Researcher: How does the starting design, a nanobody, sit on this bacterial integral membrane protein?

Target: MNWLHLAAYFFGGIFLANVVPHFVSGMMGQPFQTPFAKPPGHGLSSSTVNVIWGFFNAVVGYLLVVRVGNFDLRSTRDVVALAAGALLISLRLAKHFGQFHGGNAPERS

Starting design: QVQLVESGGGLVQAEGSLRLSCLVSGDLFRYYAKGWYRQAPGKQREFVARINYDDTTAYADSVRGRFTISKDNSKKTLYLQMGSLQPEDTAVYYCRLLSDNNYWGQGTQVTVSS

The predicted pose of the binder on its target:
Amino acid sequence: MNWLHLAAYFFGGIFLANVVPHFVSGMMGQPFQTPFAKPPGHGLSSSTVNVIWGFFNAVVGYLLVVRVGNFDLRSTRDVVALAAGALLISLRLAKHFGQFHGGNAPERS
Amino acid sequence: QVQLVESGGGLVQAEGSLRLSCLVSGDLFRYYAKGWYRQAPGKQREFVARINYDDTTAYADSVRGRFTISKDNSKKTLYLQMGSLQPEDTAVYYCRLLSDNNYWGQGTQVTVSS
């Protein structure tokens, strides 16, 4: 087992999962929080900035998974490493963004 | 350090109105979802209303149509306009910032007499 490749898949999963909120919000024409907004991670960036940021994360994820690593979709070990990174960041993003969008405090309708 | 100070509570007759205010110190007010909760004697604290960063709102079913939440970012103040008050609305009302640190106010008493 190559530890460099497992690390690449884990962090690749992180970057690939981080594509989703920025790319989707941006494509839907909605501003969304980014690390470069003021304050970082709290303020909003435009829909276009979010699309570009999402695309940047996709490129980094591709480089880690395919160029640094040699990802094999049929390898359970490779898939688990990628999924672990993706799940970790997804849970942290859900908690972080829930502070702004109400997701951390379930509502009654 | 963040502090939340509620005001505007008091004694009011049934069908009356009150406006609660919550002044928030510090820079956290603008960005976080924020809301009101209440706790009646012998009961658990319950959700009343929330306003999100984008001004979307949510209300508990028991107050929908009677209460209105709003905010003023420049004054760092959260409001709850309470109308058509009933004795069952009697409780201590708390404001809250919905950050990871769960900031709460000290509470303001609202008493609705029949």

Modeller: Structures and binding outcomes here are all computed, not measured. Numbering is sequential along each chain rather than by antibody convention. In CDR1, Tyr31 and Tyr32 meet the target loop around His42, and Ala33 hydrogen-bonds, backbone to backbone, with the target's helical Gln99. CDR2 covers target Leu44, Phe100 and His101, CDR3 touches target Gln99 and Ala105, and the framework meets target Glu107 and Ser109.

Researcher: Suppose p.Tyr31Trp+p.Asn52Leu+p.Asp100Gly were present. Would predicted binding be poorer?

Modeller: No, better, so this becomes the parent sequence. Trp31 keeps tyrosine's contacts with target Pro39, His42 and Gly43 and adds Leu44 and Phe100, plausibly through its larger ring. Leu52 still meets target His101, while Gly100 gives up aspartate's backbone hydrogen bond to target Gln99. Binder Tyr32 loses target His42. No single swap can take the credit.

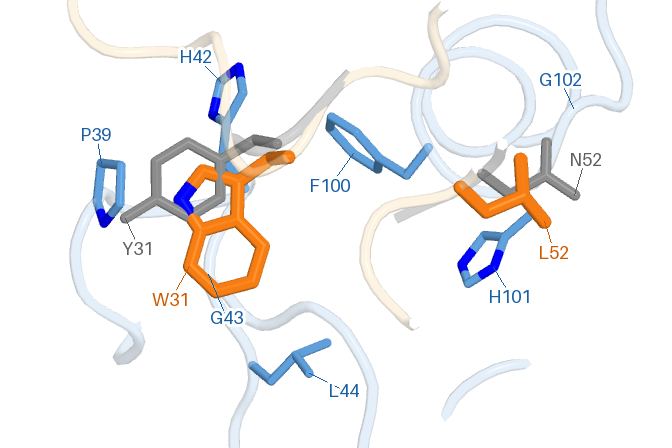
Binder p.Tyr31Trp+p.Asn52Leu near target Pro39, His42, Phe100 and His101, with old side chains gray, new ones orange and target residues blue. Each close-up shows one of several predicted models, with close polar atoms joined by dashes; some don't hold up in repeat predictions, and the text doesn't count them.

Researcher: Does p.Trp31Leu represent a predicted improvement?

Modeller: No, a large regression, with no reliable placement on the target. Leucine probably lacks the broad, flat surface that spans target Pro39, His42 and Phe100.

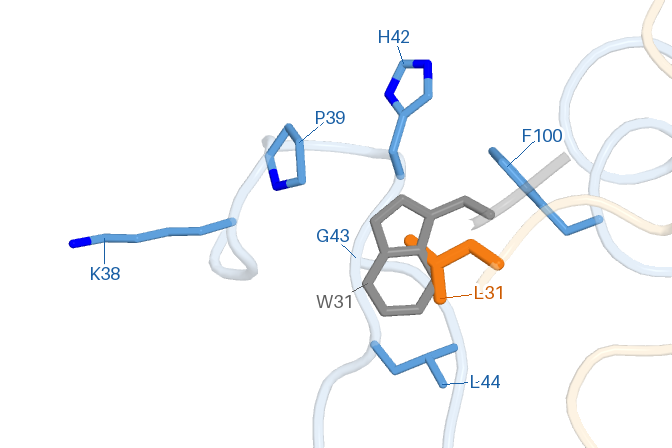
Binder p.Trp31Leu beside target Pro39, His42 and Phe100.

Researcher: Does p.Tyr53Asp+p.Ser99Thr+p.Gly100Lys improve modelled binding?

Modeller: No, it makes it far worse, and the binder's position becomes uncertain. Tyr53 lay against target Leu44, Phe100 and His101, a largely nonpolar patch that should suit aspartate poorly. The two CDR3 swaps beside target Gln99 could also contribute.

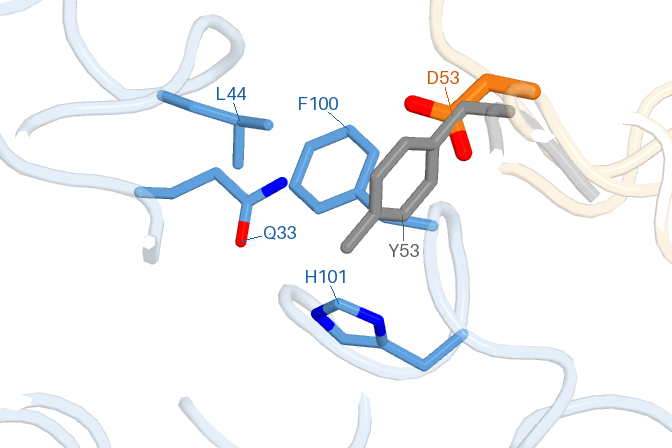
Binder p.Tyr53Asp near target Leu44, Phe100 and His101.

Researcher: Is p.Ser99Gln something I'd regret ordering, going by the predictions?

Modeller: No, it improves binding and joins the parent sequence. Serine rested against target Gln99, whereas the new glutamine only grazes it. However, binder Tyr32 regains its hydrogen bond and packing with target His42, and binder Leu98 reaches target Asn104, so the benefit may be indirect.

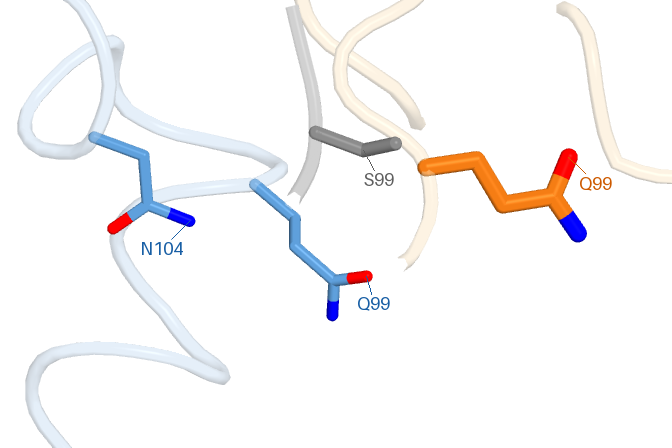
Binder p.Ser99Gln near target Gln99 and Asn104.

Researcher: Does p.Arg50Tyr sacrifice predicted binding strength?

Modeller: Yes, heavily, and no convincing complex emerges. Arg50 in CDR2 only brushed target Glu107, so the contacts explain little. Its positive charge or flexibility may matter near that acidic residue.

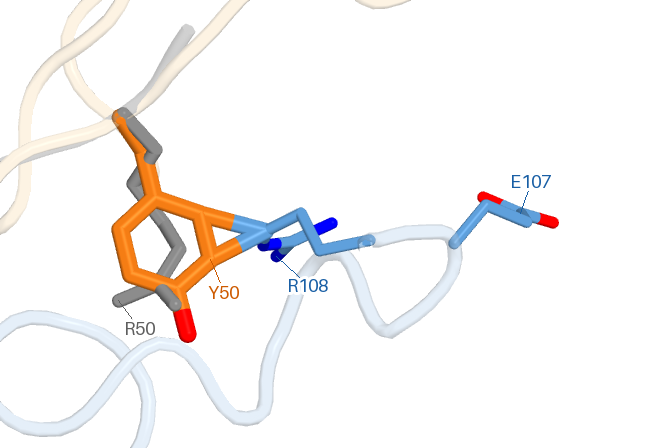
Binder p.Arg50Tyr near target Glu107 and Arg108.

Researcher: For p.Tyr32Lys, which way does computed binding move?

Modeller: Sharply downward, with no dependable pose. Tyr32 hydrogen-bonded to target His42 and lay against His42, Gln99 and Phe100. A flexible, charged lysine seems a poor substitute for that ring.

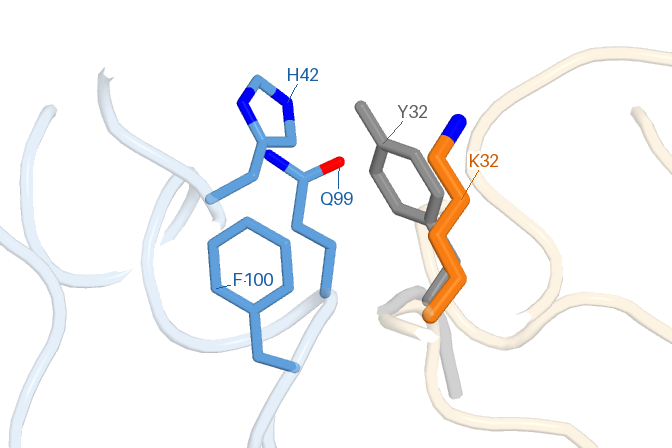
Binder p.Tyr32Lys beside target His42, Gln99 and Phe100.

Researcher: Suppose we had p.Arg50Asn+p.Tyr53Asn+p.Leu98Phe. Would we expect a poorer binder?

Modeller: Yes, a much poorer one, which cannot be placed with confidence. The design removes a positive charge near target Glu107, takes the ring away from target Leu44 and Phe100, and adds bulk by target Asn104 and Ala105. Any of these could be responsible.

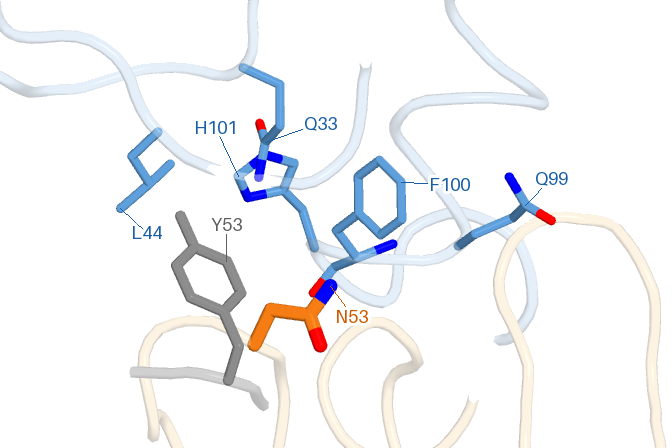
Binder p.Tyr53Asn near target Leu44, Phe100 and His101, with the variant overlaid on the parent's pose.

Researcher: Is p.Leu52Pro+p.Tyr53Trp a predicted improvement?

Modeller: No, a severe regression, without a trustworthy binding position. Both original residues touched target His101. Proline may distort CDR2, or tryptophan may be too large against target Leu44 and Phe100; this design cannot separate the two.

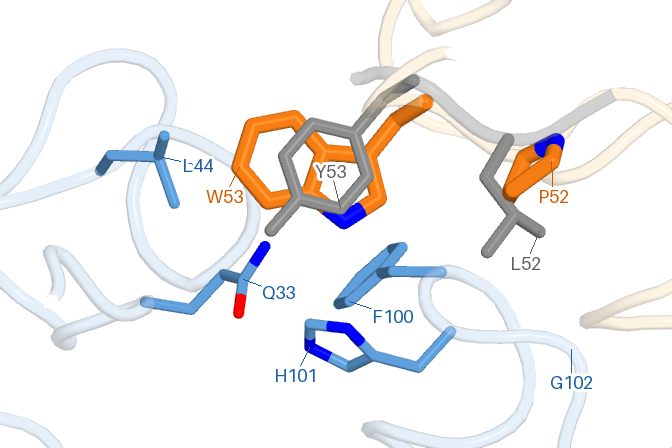
Binder p.Leu52Pro+p.Tyr53Trp near target Leu44, Phe100 and His101, overlaid on the parent's pose.

Researcher: Does p.Tyr53Phe+p.Tyr59Ile improve binding in the model?

Modeller: Yes, and both swaps enter the parent sequence. Phe53 keeps target Leu44, Phe100 and His101, so the hydroxyl looks dispensable. Ile59 skims target Arg108 and Ser109, where tyrosine had no lasting contact. Target Glu107 gains a hydrogen bond from binder Tyr37 and a salt bridge with binder Arg96. That may explain the gain, though neither swap is isolated.

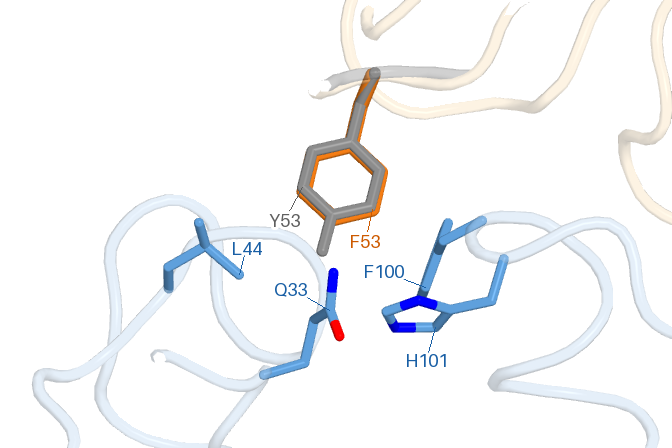
Binder p.Tyr53Phe beside target Leu44, Phe100 and His101.

Researcher: Would the predictions make me regret ordering p.Phe53Thr+p.Ala58Gly+p.Ile59Leu?

Modeller: Probably; binding gets far worse and the pose is uncertain. Threonine is likely too small to cover target Leu44, Phe100 and His101 as the ring did. Binder Ala58 and Ile59 made only glancing contact with the target's tail, but their swaps may contribute too.

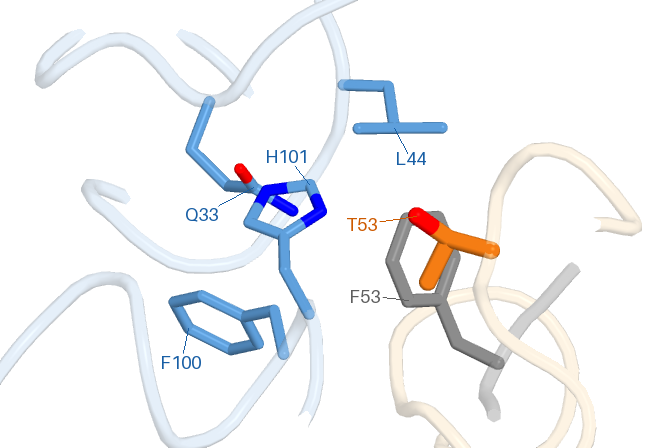
Binder p.Phe53Thr near target Leu44, Phe100 and His101.

Researcher: Is modelled binding strength sacrificed with p.Gly100Phe?

Modeller: Yes, a great deal. The new ring keeps the backbone hydrogen bond that glycine by now makes to target Gln99, and adds packing against target Lys95, His96 and Gln99. But binder Tyr37 and Arg96 both lose target Glu107. The bulk may shift the binder, trading valuable polar bonds for local contact.

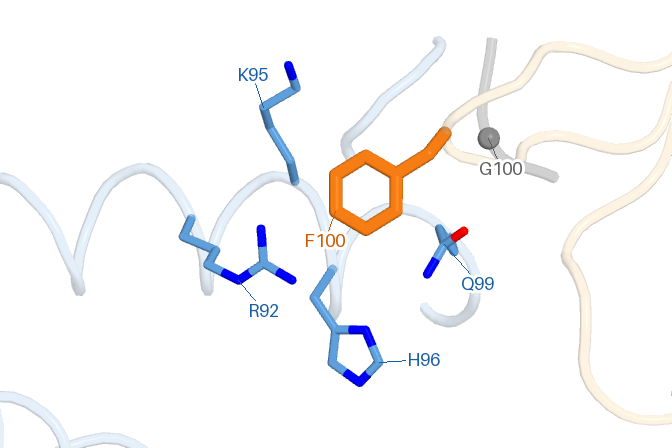
Binder p.Gly100Phe beside target Lys95, His96 and Gln99.

Researcher: What is the direction of any predicted change for p.Leu98Lys?

Modeller: Steeply downward, with no credible placement. Leu98 in CDR3 rested on target Asn104 and Ala105, and burying a charge there is probably costly.

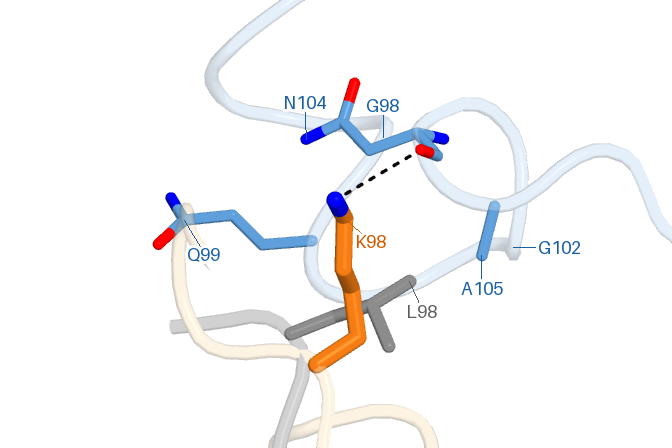
Binder p.Leu98Lys near target Asn104 and Ala105.

Researcher: Suppose p.Trp31Gly+p.Ala33Gly+p.Ala58Asp were present. Would modelled binding suffer?

Modeller: Yes, badly, and the binder finds no settled position. The ring against target Pro39, His42 and Phe100 is gone, Gly33 may loosen the backbone that pairs with target Gln99, and Asp58 could repel target Glu107. Their separate effects are unknown.

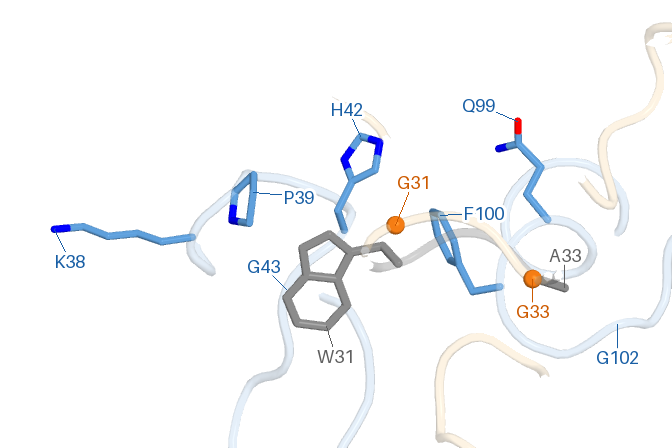
Binder p.Trp31Gly+p.Ala33Gly near target Pro39, His42, Gln99 and Phe100, overlaid on the parent's pose.

Researcher: Does p.Ala58Met represent an improvement in computed binding?

Modeller: Yes, an improvement, and the parent sequence takes it on. Alanine hardly reached target Glu107, while the longer, uncharged methionine lies along Glu107 and Ser109. Binder Arg50 also gains hydrogen bonds to the backbone of target Gly102 and Ala105. Both effects plausibly help.

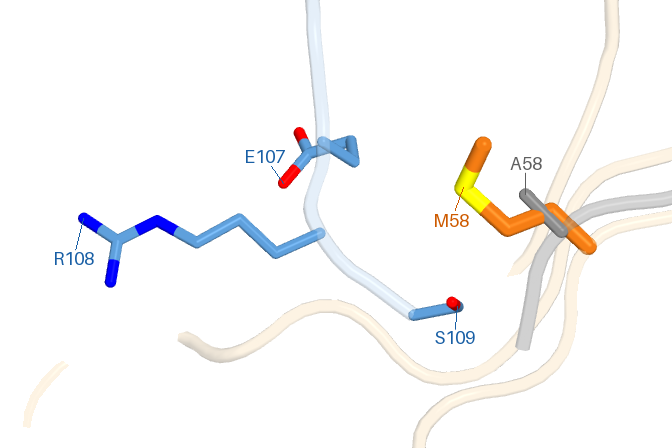
Binder p.Ala58Met beside target Glu107 and Ser109.

Researcher: Does p.Leu28Phe+p.Tyr32Val+p.Ile59Leu improve predicted binding?

Modeller: No, it makes it far worse. Phe28 touches target Pro39 and His42 as leucine did, and Leu59 still just skims target Ser109. Val32 keeps only target Phe100, losing Gln99 and the His42 hydrogen bond and packing. That is the likeliest cause, though unproven, and binder Trp31 reaching target Leu44 does not compensate.

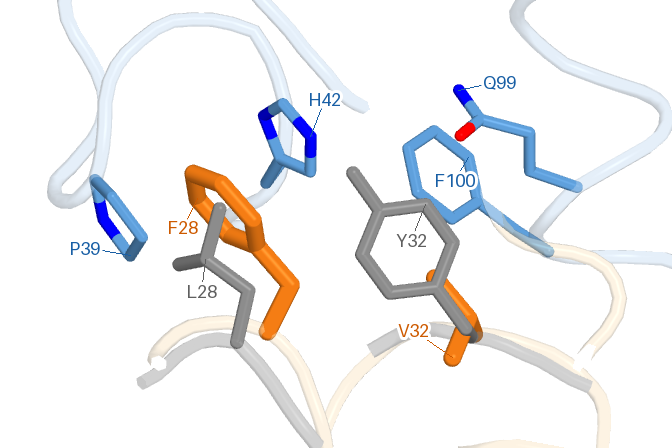
Binder p.Leu28Phe+p.Tyr32Val near target Pro39, His42, Gln99 and Phe100.

Researcher: On predicted binding, is p.Leu98Asn an order I'd regret?

Modeller: Probably; binding gets much worse. Asparagine hydrogen-bonds to the backbone of target Gly98 but gives up leucine's packing on target Gly102 and Ala105, and binder Arg50 loses its bonds to both. Together with the lysine result, this suggests a nonpolar side chain belongs here.

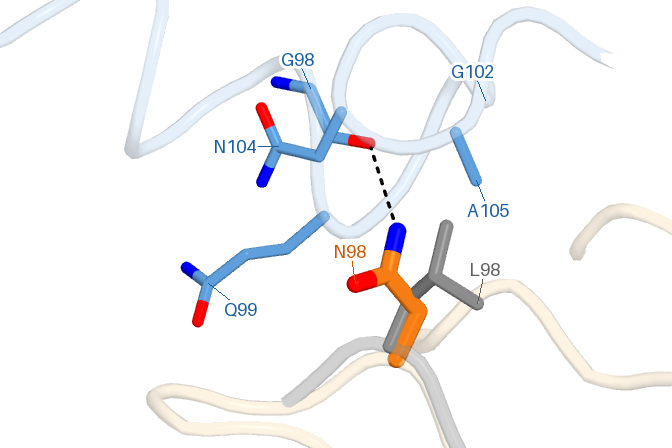
Binder p.Leu98Asn near target Gly98, Gly102 and Ala105.

Researcher: Which design is best overall?

Modeller: The one carrying p.Tyr31Trp+p.Asn52Leu+p.Tyr53Phe+p.Ala58Met+p.Tyr59Ile+p.Ser99Gln+p.Asp100Gly. It is predicted to bind far better than the start, with moderate confidence in the interface.

Final design: QVQLVESGGGLVQAEGSLRLSCLVSGDLFRWYAKGWYRQAPGKQREFVARILFDDTTMIADSVRGRFTISKDNSKKTLYLQMGSLQPEDTAVYYCRLLQGNNYWGQGTQVTVSS

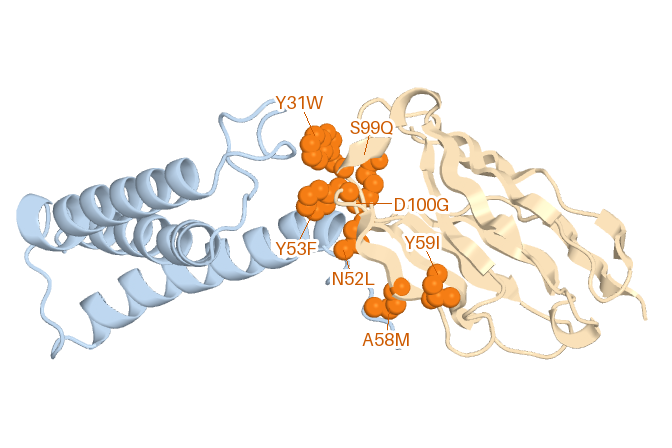
The whole final complex, with the target pale blue, the binder pale orange and side chains that differ from the start as orange spheres.

Researcher: What does this target want from a binder?

Modeller: The predictions favor aromatic cover over the target's Pro39, His42, Leu44, Phe100 and His101: tryptophan at binder position 31, tyrosine at 32 for its ring and hydrogen bond, and phenylalanine or tyrosine at 53. Binder Ala33 and Gly100 hold target Gln99 through backbone hydrogen bonds. Target Gly102 and Ala105 suit leucine at binder 98, with binder Arg50 bonding to their backbone. Target Glu107 is best served by binder Tyr37 and Arg96, with the long, uncharged Met58 alongside.

They argue against shrinking those aromatics, replacing binder Arg50, putting polar or charged side chains at binder 98, or adding a bulky ring at binder 100. A new contact seems to help little when it costs the existing bonds to the target's Gly102, Ala105 or Glu107.